# Editing a minibinder against a nuclear transport factor 2 family protein

The target is a nuclear transport factor 2 family protein from Bacteroidota.

Target sequence: MTKTEIAKAFSNGEFELTFQYLADNVLWTVVGENYFDCKKAVMNNCEQVSSYFKSVTTNFKMTNMIADNNLVAVCGTAEFIRDDKKANFVSACDVYEFNGNNKLQTITSYCIQEKNRISE

Starting minibinder: SEELRRRLRDLNRRAQSFLDEYWEFADERDEDNLSPEEERKASSFLEQAMKYRQAMYAAARENGINDPEELFRLIQ

In silico complex, binder last:
């Protein structure tokens, strides 16, 4: 997989496809919330995040992607719908830094949860 | 129902089994220097894990389980 393919898959919740491309010492920071240090910690959090995303109806929308050398930024929104009622809306930007072996070295997620926002 | 709980647990176990195969495969190798064949094999384990996990979530949704905490309790 290319850098942009890996970044898109991770941002889109297709985490398992990316696991072999995680550096052993990868760091995933969810800014202002938490961080996950090492490949196993990142994979464990992916599983918890997957349970939330995939247990409800999810409408992912990628709005922008910017790639330059070893950096990829993926911007988008996710709308979560439970029982035909909107449960949550998130605006996100994920910044991916790749190392010299084409492995994810850092993942920085800027996630803004918006209560009561109607998806446009 | 107990039938649904068994189905969800079975799908979860199958997904975890493929993740365990990936970890065993990766632990024996230098992932920075995988051959094309080794990369395809790692991808195959991970794709199967994703397939079964997605099937588990779909079965849960079809049966009205839309809460991650409820799902987690059911597959314990």
């Amino acid at each position: 997989m290319t850098k942009t393919e890996i970044a898109k898959a991770f941002s889109n919740g297709e985490f398992e496809l990316t696991f072999q491309y995680l550096a052993d010492n990868v760091l995933w920071t969810v800014v202002g919330e938490n961080y996950f240090d090492c490949k196993k910690a990142v994979m464990n959090n992916c599983e918890q995040v997957s349970s939330y995303f995939k247990s409800v109806t999810t409408n992912f929308k990628m709005t922008n992607m910017i790639a330059d050398n070893n950096l990829v930024a993926v911007c988008g929104t996710a709308e979560f719908i439970r029982d035909d009622k909107k449960a949550n809306f998130v605006s996100a930007c994920d910044v991916y830094e790749f190392n010299g072996n084409n492995k994810l070295q850092t993942i920085t997620s800027y996630c803004i949860q918006e209560k009561n926002r109607i998806s446009e | 129902s107990e039938e649904l709980r068994r189905r969800l647990r079975d799908l979860n176990r199958r997904a975890q089994s493929f993740l365990d195969e990936y970890w065993e495969f990766a632990d024996e190798r230098d992932e920075d220097n995988l051959s094309p064949e080794e990369e395809r094999k790692a991808s195959s384990f991970l794709e199967q894990a994703m397939k079964y996990r997605q099937a588990m979530y779909a079965a849960a949704r079809e049966n009205g389980i839309n809460d991650p905490e409820e799902l987690f309790r059911l597959i314990q």

Every structure and effect on binding described here was computed, not measured.

## Design 1: Glu31→Tyr

Glu31→Tyr was predicted to bind far worse than the starting design, the first baseline. This loop glutamate had formed a salt bridge with target Lys39 and a backbone hydrogen bond to target Lys103. Tyrosine cannot supply the negative charge, which may explain why the variant had no reliable docked structure.

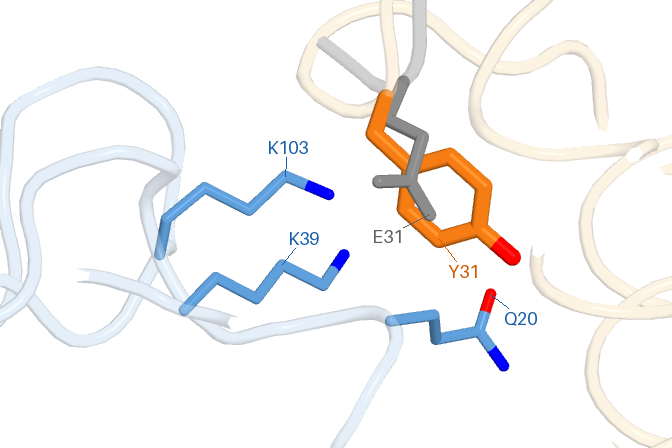
Glu31→Tyr overlaid on the baseline pose, with the old side chain gray, the new one orange, and target Gln20, Lys39 and Lys103 blue. Dashes in these pictures mark polar contacts in a single prediction; a bond that most other predictions lack is treated as absent in the text.

## Design 2: Glu47→Leu + Pro68→Asn

With Glu47→Leu + Pro68→Asn, predicted affinity fell sharply. Glu47, in the binder's second helix, had only grazed target Leu17, while Pro68, in the third, had rested against target Tyr52. No dependable complex emerged, and the two edits could not be judged separately.

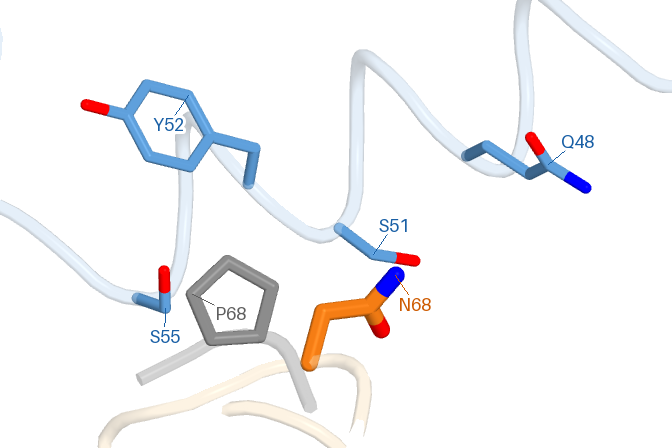
Pro68→Asn with target Gln48, Ser51, Tyr52 and Ser55.

## Design 3: Arg61→Ala

Arg61→Ala was predicted to weaken binding greatly. From the second helix, the arginine had hydrogen-bonded to the backbone of target Lys54. Alanine has neither the reach nor a side-chain donor for that bond, a plausible reason why the binder's placement became uncertain.

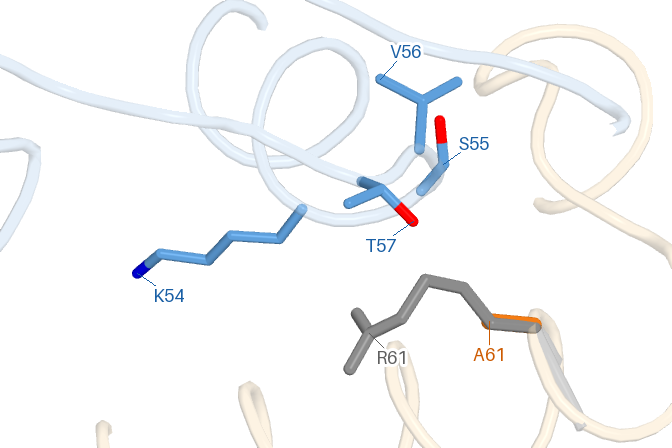
Arg61→Ala overlaid on the baseline pose, with target Lys54, Ser55 and Val56.

## Design 4: Leu46→Ile + Ile65→Val

Computed binding dropped steeply with Leu46→Ile + Ile65→Val. Leu46, in the second helix, had packed against target Glu16 and Phe19, whereas loop residue Ile65 had merely brushed target Ser55. Both edits preserved hydrophobicity while altering shape, yet the variant could not be docked convincingly.

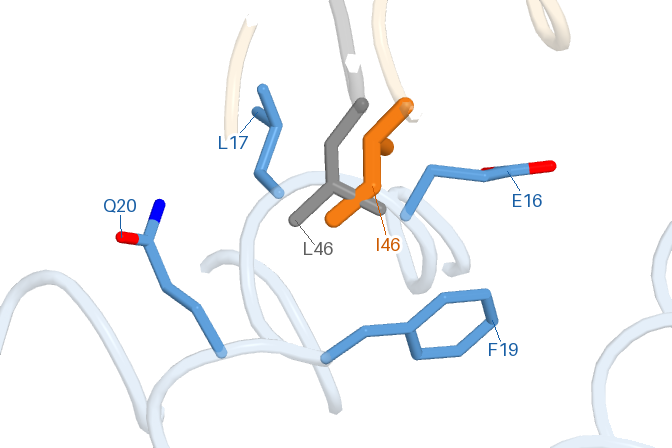
Leu46→Ile with target Glu16, Leu17, Phe19 and Gln20.

## Design 5: Asn66→Thr

Asn66→Thr was predicted to bind more weakly. The loop asparagine had hydrogen-bonded to target Asp83. Threonine, with its shorter reach, made only glancing contact with target Ser55, Val56, Arg82 and Asp83, so the lost bond may have contributed.

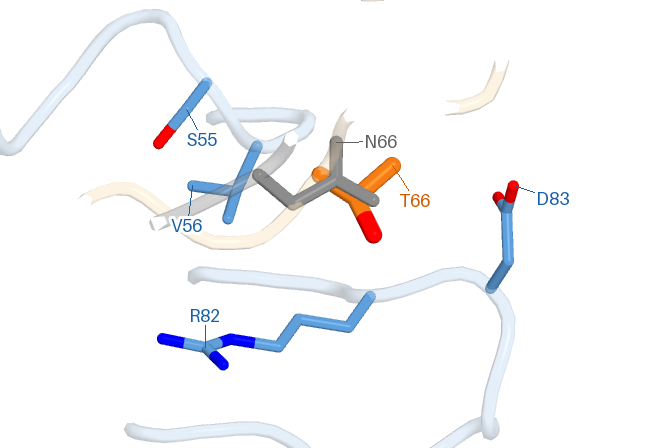
Asn66→Thr with target Ser55, Val56, Arg82 and Asp83.

## Design 6: Glu39→Leu + Ser43→Val

Glu39→Leu + Ser43→Val lowered predicted affinity severely and left no credible binding mode. In the second helix, Glu39 had lightly touched target Gln20 and Tyr21, and Ser43 had hydrogen-bonded to that glutamine. Two nonpolar side chains probably suited this polar patch poorly, though their separate effects were unknown.

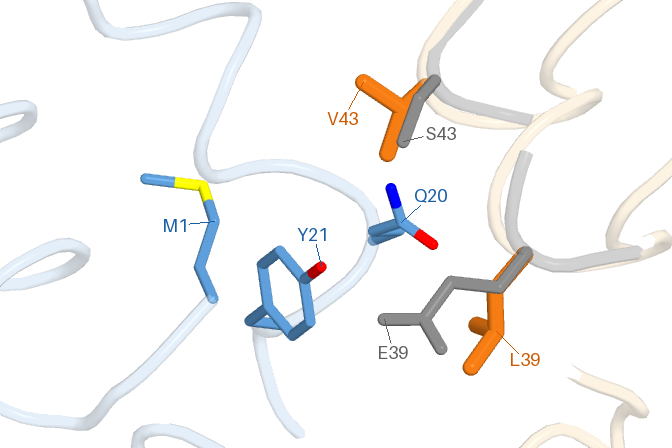
Glu39→Leu + Ser43→Val overlaid on the baseline pose, with target Met1, Gln20 and Tyr21.

## Design 7: Asp32→Leu + Glu39→Ile

The pair Asp32→Leu + Glu39→Ile was predicted to bind much worse. Loop residue Asp32 had lain against target Asn101 and hydrogen-bonded to it, while Glu39 had skirted target Gln20 and Tyr21. Neither new side chain can hydrogen-bond, and either might have caused the uncertain docking.

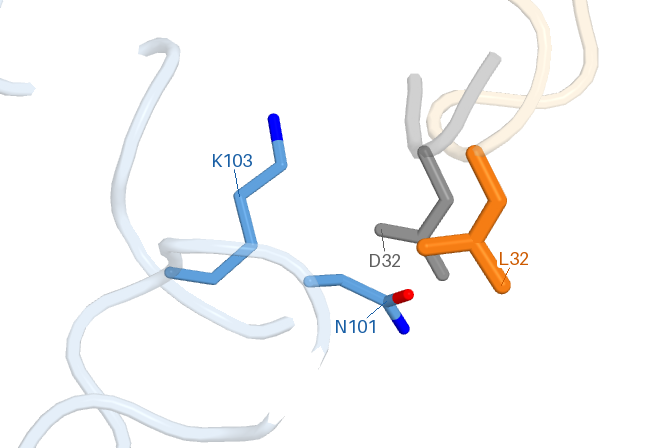
Asp32→Leu overlaid on the baseline pose, with target Asn101 and Lys103.

## Design 8: Asp32→Glu + Glu47→Asp

Predicted affinity fell a long way with Asp32→Glu + Glu47→Asp, and no trustworthy complex formed. Both charges survived, but the side chain meeting target Asn101 grew and the one grazing target Leu17 shrank. Geometry therefore seemed to matter at one or both positions.

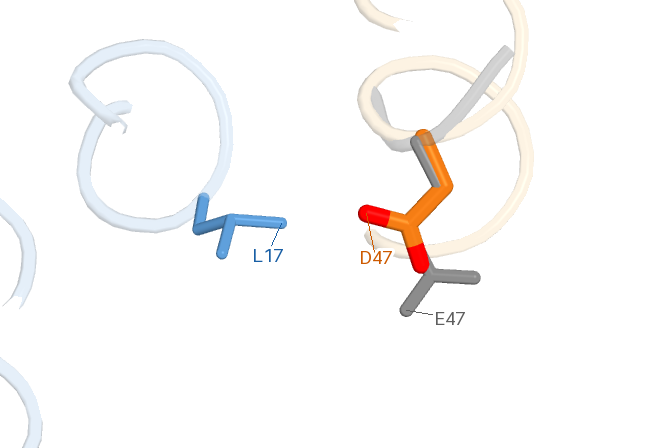
Glu47→Asp overlaid on the baseline pose, with target Leu17.

## Design 9: Ile65→Val

Ile65→Val alone was predicted to strengthen binding and became the baseline. Valine brushed target Ser55 just as isoleucine had, so local contacts did not explain the gain, although binder Glu39 now packed against target Tyr21. The result pointed to Leu46→Ile as the likely liability in design 4.

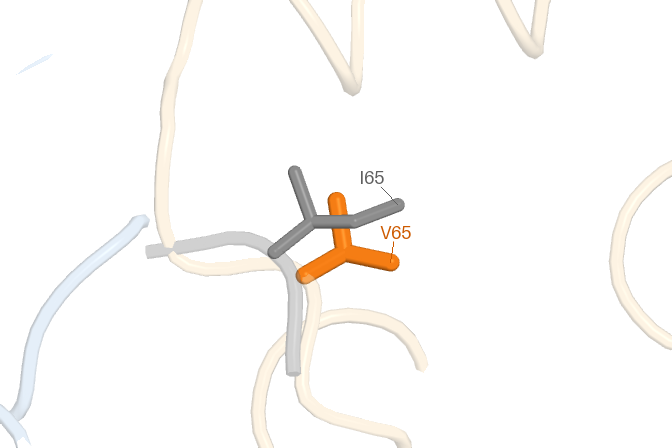
Ile65→Val, with no target residue near enough to be drawn.

## Design 10: Glu31→Ser

With Glu31→Ser, computed binding went down drastically and the binder had no reliable placement. Serine, like tyrosine, could not replace the salt bridge to target Lys39. Similar losses with small and large neutral residues suggested that the charge mattered, despite the like charge of target Asp24 nearby.

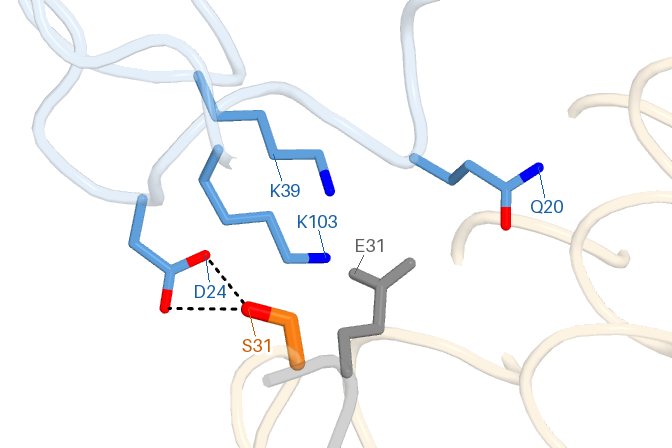
Glu31→Ser with target Gln20, Asp24, Lys39 and Lys103.

## Design 11: Phe72→Lys

Phe72→Lys left predicted affinity essentially unchanged and was not kept. The third-helix phenylalanine had made no consistent target contact, and lysine only grazed target Gln48. Binder Arg53 gained a salt bridge to target Glu16 and packing against target Glu16 and Ser50, without evident benefit.

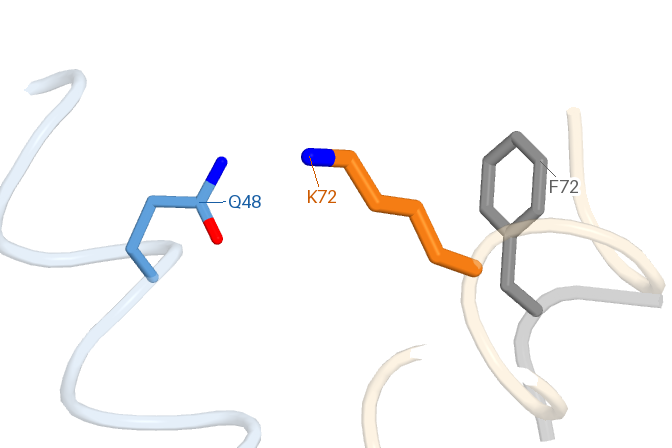
Phe72→Lys with target Gln48.

## Design 12: Glu39→Asp + Ser43→His

Glu39→Asp + Ser43→His was predicted to weaken binding. In this baseline, Glu39 had packed against target Tyr21 and hydrogen-bonded to both it and the backbone of target Met1. The shorter aspartate bonded to target Gln20 instead, while His43 replaced serine's bond to Gln20 with one involving the backbone. Binder Asp32 also lost its packing against target Asn101. New bonds from binder Arg53 and Tyr57 evidently did not compensate.

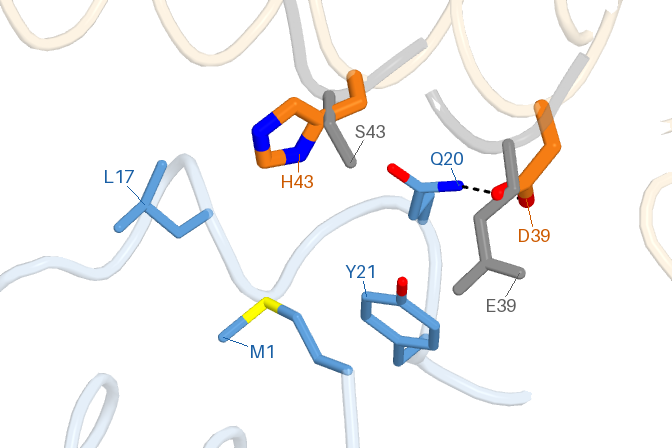
Glu39→Asp + Ser43→His with target Met1, Leu17, Gln20 and Tyr21.

## Design 13: Asn66→Thr

On the Val65 baseline, Asn66→Thr was again predicted to bind worse. Here asparagine had only skimmed target Ser55, Val56, Arg82 and Asp83, and threonine gained a backbone hydrogen bond to Ser55. These contacts did not explain the decline, and they cast doubt on the lost Asp83 bond as the whole explanation for design 5.

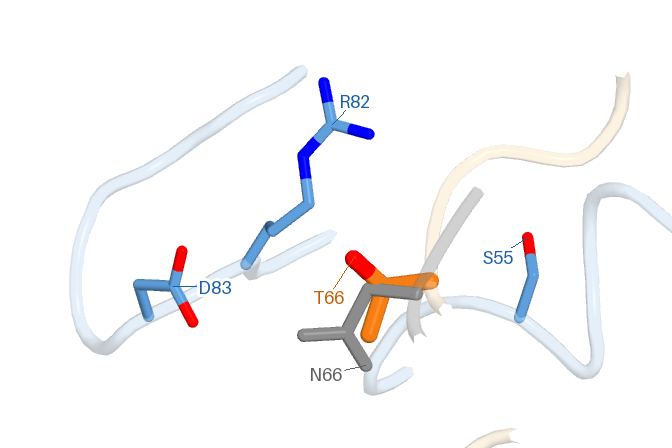
Asn66→Thr with target Ser55, Arg82 and Asp83.

## Design 14: Pro68→Leu

Pro68→Leu cut predicted affinity heavily, leaving no convincing complex. Proline had nestled against target Ser51, Tyr52 and Ser55. Its compact ring and constrained backbone may suit that surface in a way that neither leucine nor the asparagine of design 2 could reproduce.

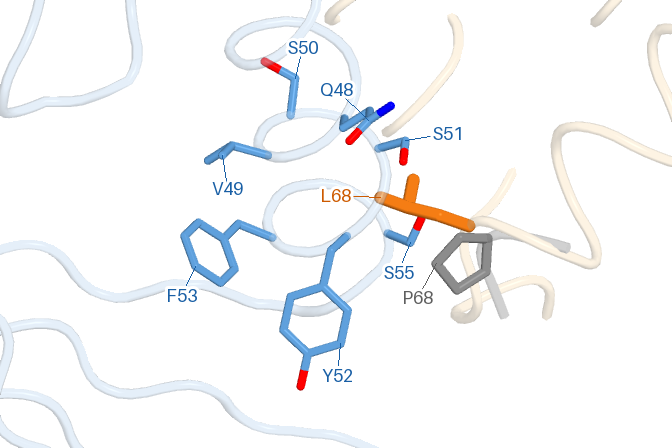
Pro68→Leu overlaid on the baseline pose, with target residues including Ser51, Tyr52 and Ser55.

## Design 15: Gln54→Asp + Asn66→Thr

Gln54→Asp + Asn66→Thr was predicted to bind more tightly, and both edits entered the baseline. Binder Gln54, in the second helix, had lacked a lasting target contact, but aspartate formed a salt bridge with target Lys54. Thr66 exchanged asparagine's light contacts for a backbone hydrogen bond to target Arg82. Since Asn66→Thr alone had been unfavorable on the same baseline, the new charge pair probably drove the gain.

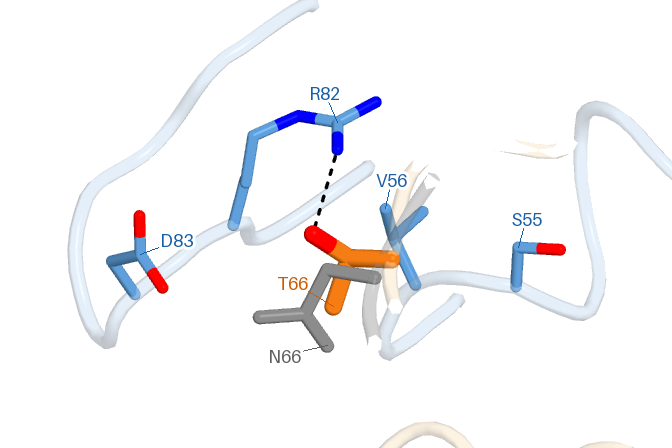
Asn66→Thr with target Ser55, Val56, Arg82 and Asp83.

## Design 16: Ser43→His + Val65→Ile

Computed binding went up with Ser43→His + Val65→Ile, which became the baseline. Histidine gave up serine's hydrogen bond to target Gln20 and laid its ring against target Leu17. The restored Ile65 still only brushed target Ser55, and binder Glu31 was no longer close to target Asp24. Added packing or reduced repulsion may have helped, but neither edit was isolated.

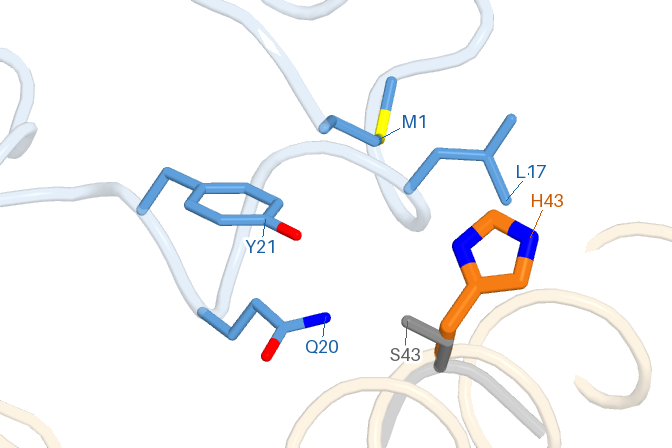
Ser43→His with target Met1, Leu17, Gln20 and Tyr21.

## Design 17: Glu39→Ser + Arg61→Phe

Glu39→Ser + Arg61→Phe was predicted to bind far more weakly, with no dependable docking. Glu39 had hydrogen-bonded to target Met1, Gln20 and Tyr21. Arg61 had bonded to the backbone of target Lys54 while lying against target Ser55 and Val56. Serine lacks glutamate's reach and phenylalanine lacks arginine's donors, so either edit could have been responsible.

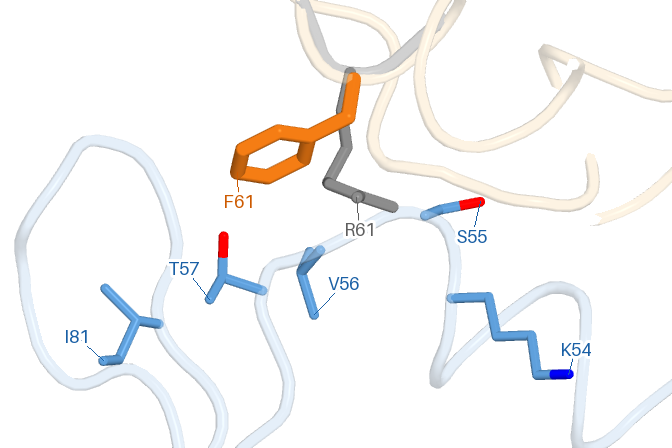
Arg61→Phe overlaid on the baseline pose, with target residues including Lys54, Ser55 and Val56.

## Design 18: Arg61→Glu

Predicted affinity plunged with Arg61→Glu, and the binding mode was again unresolved. Like alanine and phenylalanine, a charged glutamate cannot donate a side-chain hydrogen bond to the backbone carbonyl of target Lys54. All three results were consistent with a need for a long donor here.

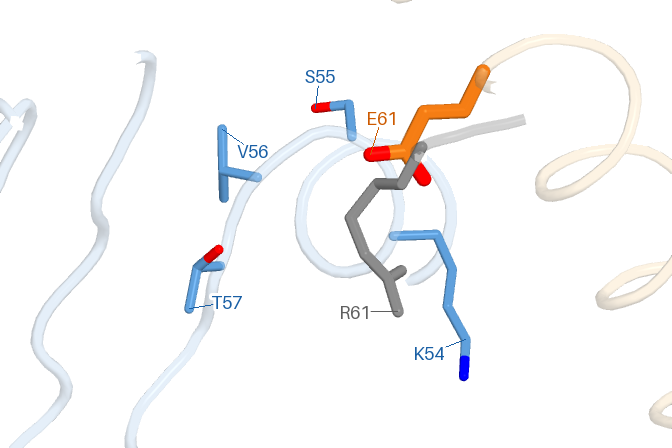
Arg61→Glu with target Lys54, Ser55, Val56 and Thr57.

## Design 19: Trp23→Leu

Trp23→Leu was predicted to bind better and was kept. The first-helix tryptophan had packed against target Lys39, Lys40 and Met43, whereas leucine only grazed Met43. Binder His43 also lost its packing against target Leu17, and binder Glu31 again lay near target Asp24. The contacts did not account for the gain, although the smaller side chain may have eased crowding.

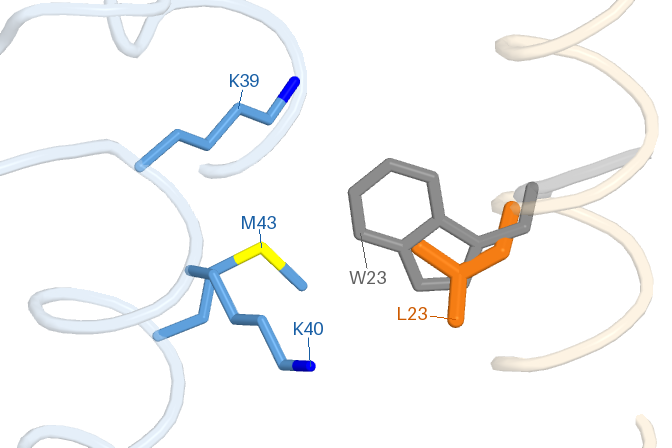
Trp23→Leu with target Lys39, Lys40 and Met43.

## The resulting minibinder

Design 19 was the best overall, with a confidently modelled interface and far stronger predicted binding than the start. It carried Trp23→Leu + Ser43→His + Gln54→Asp + Asn66→Thr, position 65 having returned to isoleucine.

Final sequence: SEELRRRLRDLNRRAQSFLDEYLEFADERDEDNLSPEEERKAHSFLEQAMKYRDAMYAAARENGITDPEELFRLIQ

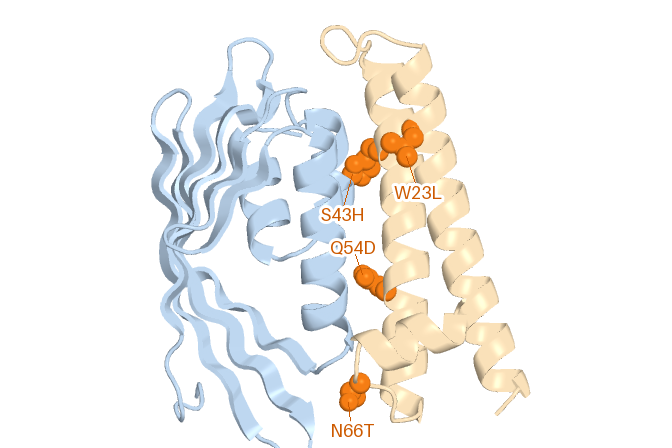
The final complex, with the target pale blue, the binder pale orange, and side chains that differ from the start as orange spheres.

## What the target wants from a binder

The predictions favored a nonpolar center flanked by well-placed polar groups. Binder Leu19, Tyr22 and Leu46 gathered around target Phe19, Met50 covered target Glu14, Glu16 and Leu17, and Tyr57 lay along target Ser50, Ser51 and Lys54. Of these binder residues only Leu46 was edited, and leucine appeared preferable to isoleucine.

Single edits gave the clearest support to three binder residues: acidic Glu31 opposite target Lys39, the long donor Arg61 at the backbone of target Lys54, and compact Pro68 against target Tyr52. Paired edits suggested keeping Glu39 for its reach to target Met1 and Tyr21, keeping Asp32 beside target Asn101, and placing an acid at binder position 54 to meet target Lys54. At binder position 23, leucine was favored over tryptophan, while the merits of His43 and Thr66 remained uncertain.

The changes to avoid, by these predictions, were neutralizing Glu31, replacing Arg61 or Pro68, and introducing Thr66 alone. Shortening Glu39 or making the polar contacts at binder positions 32, 39 and 43 hydrophobic also looked risky, although those edits were tried only in pairs.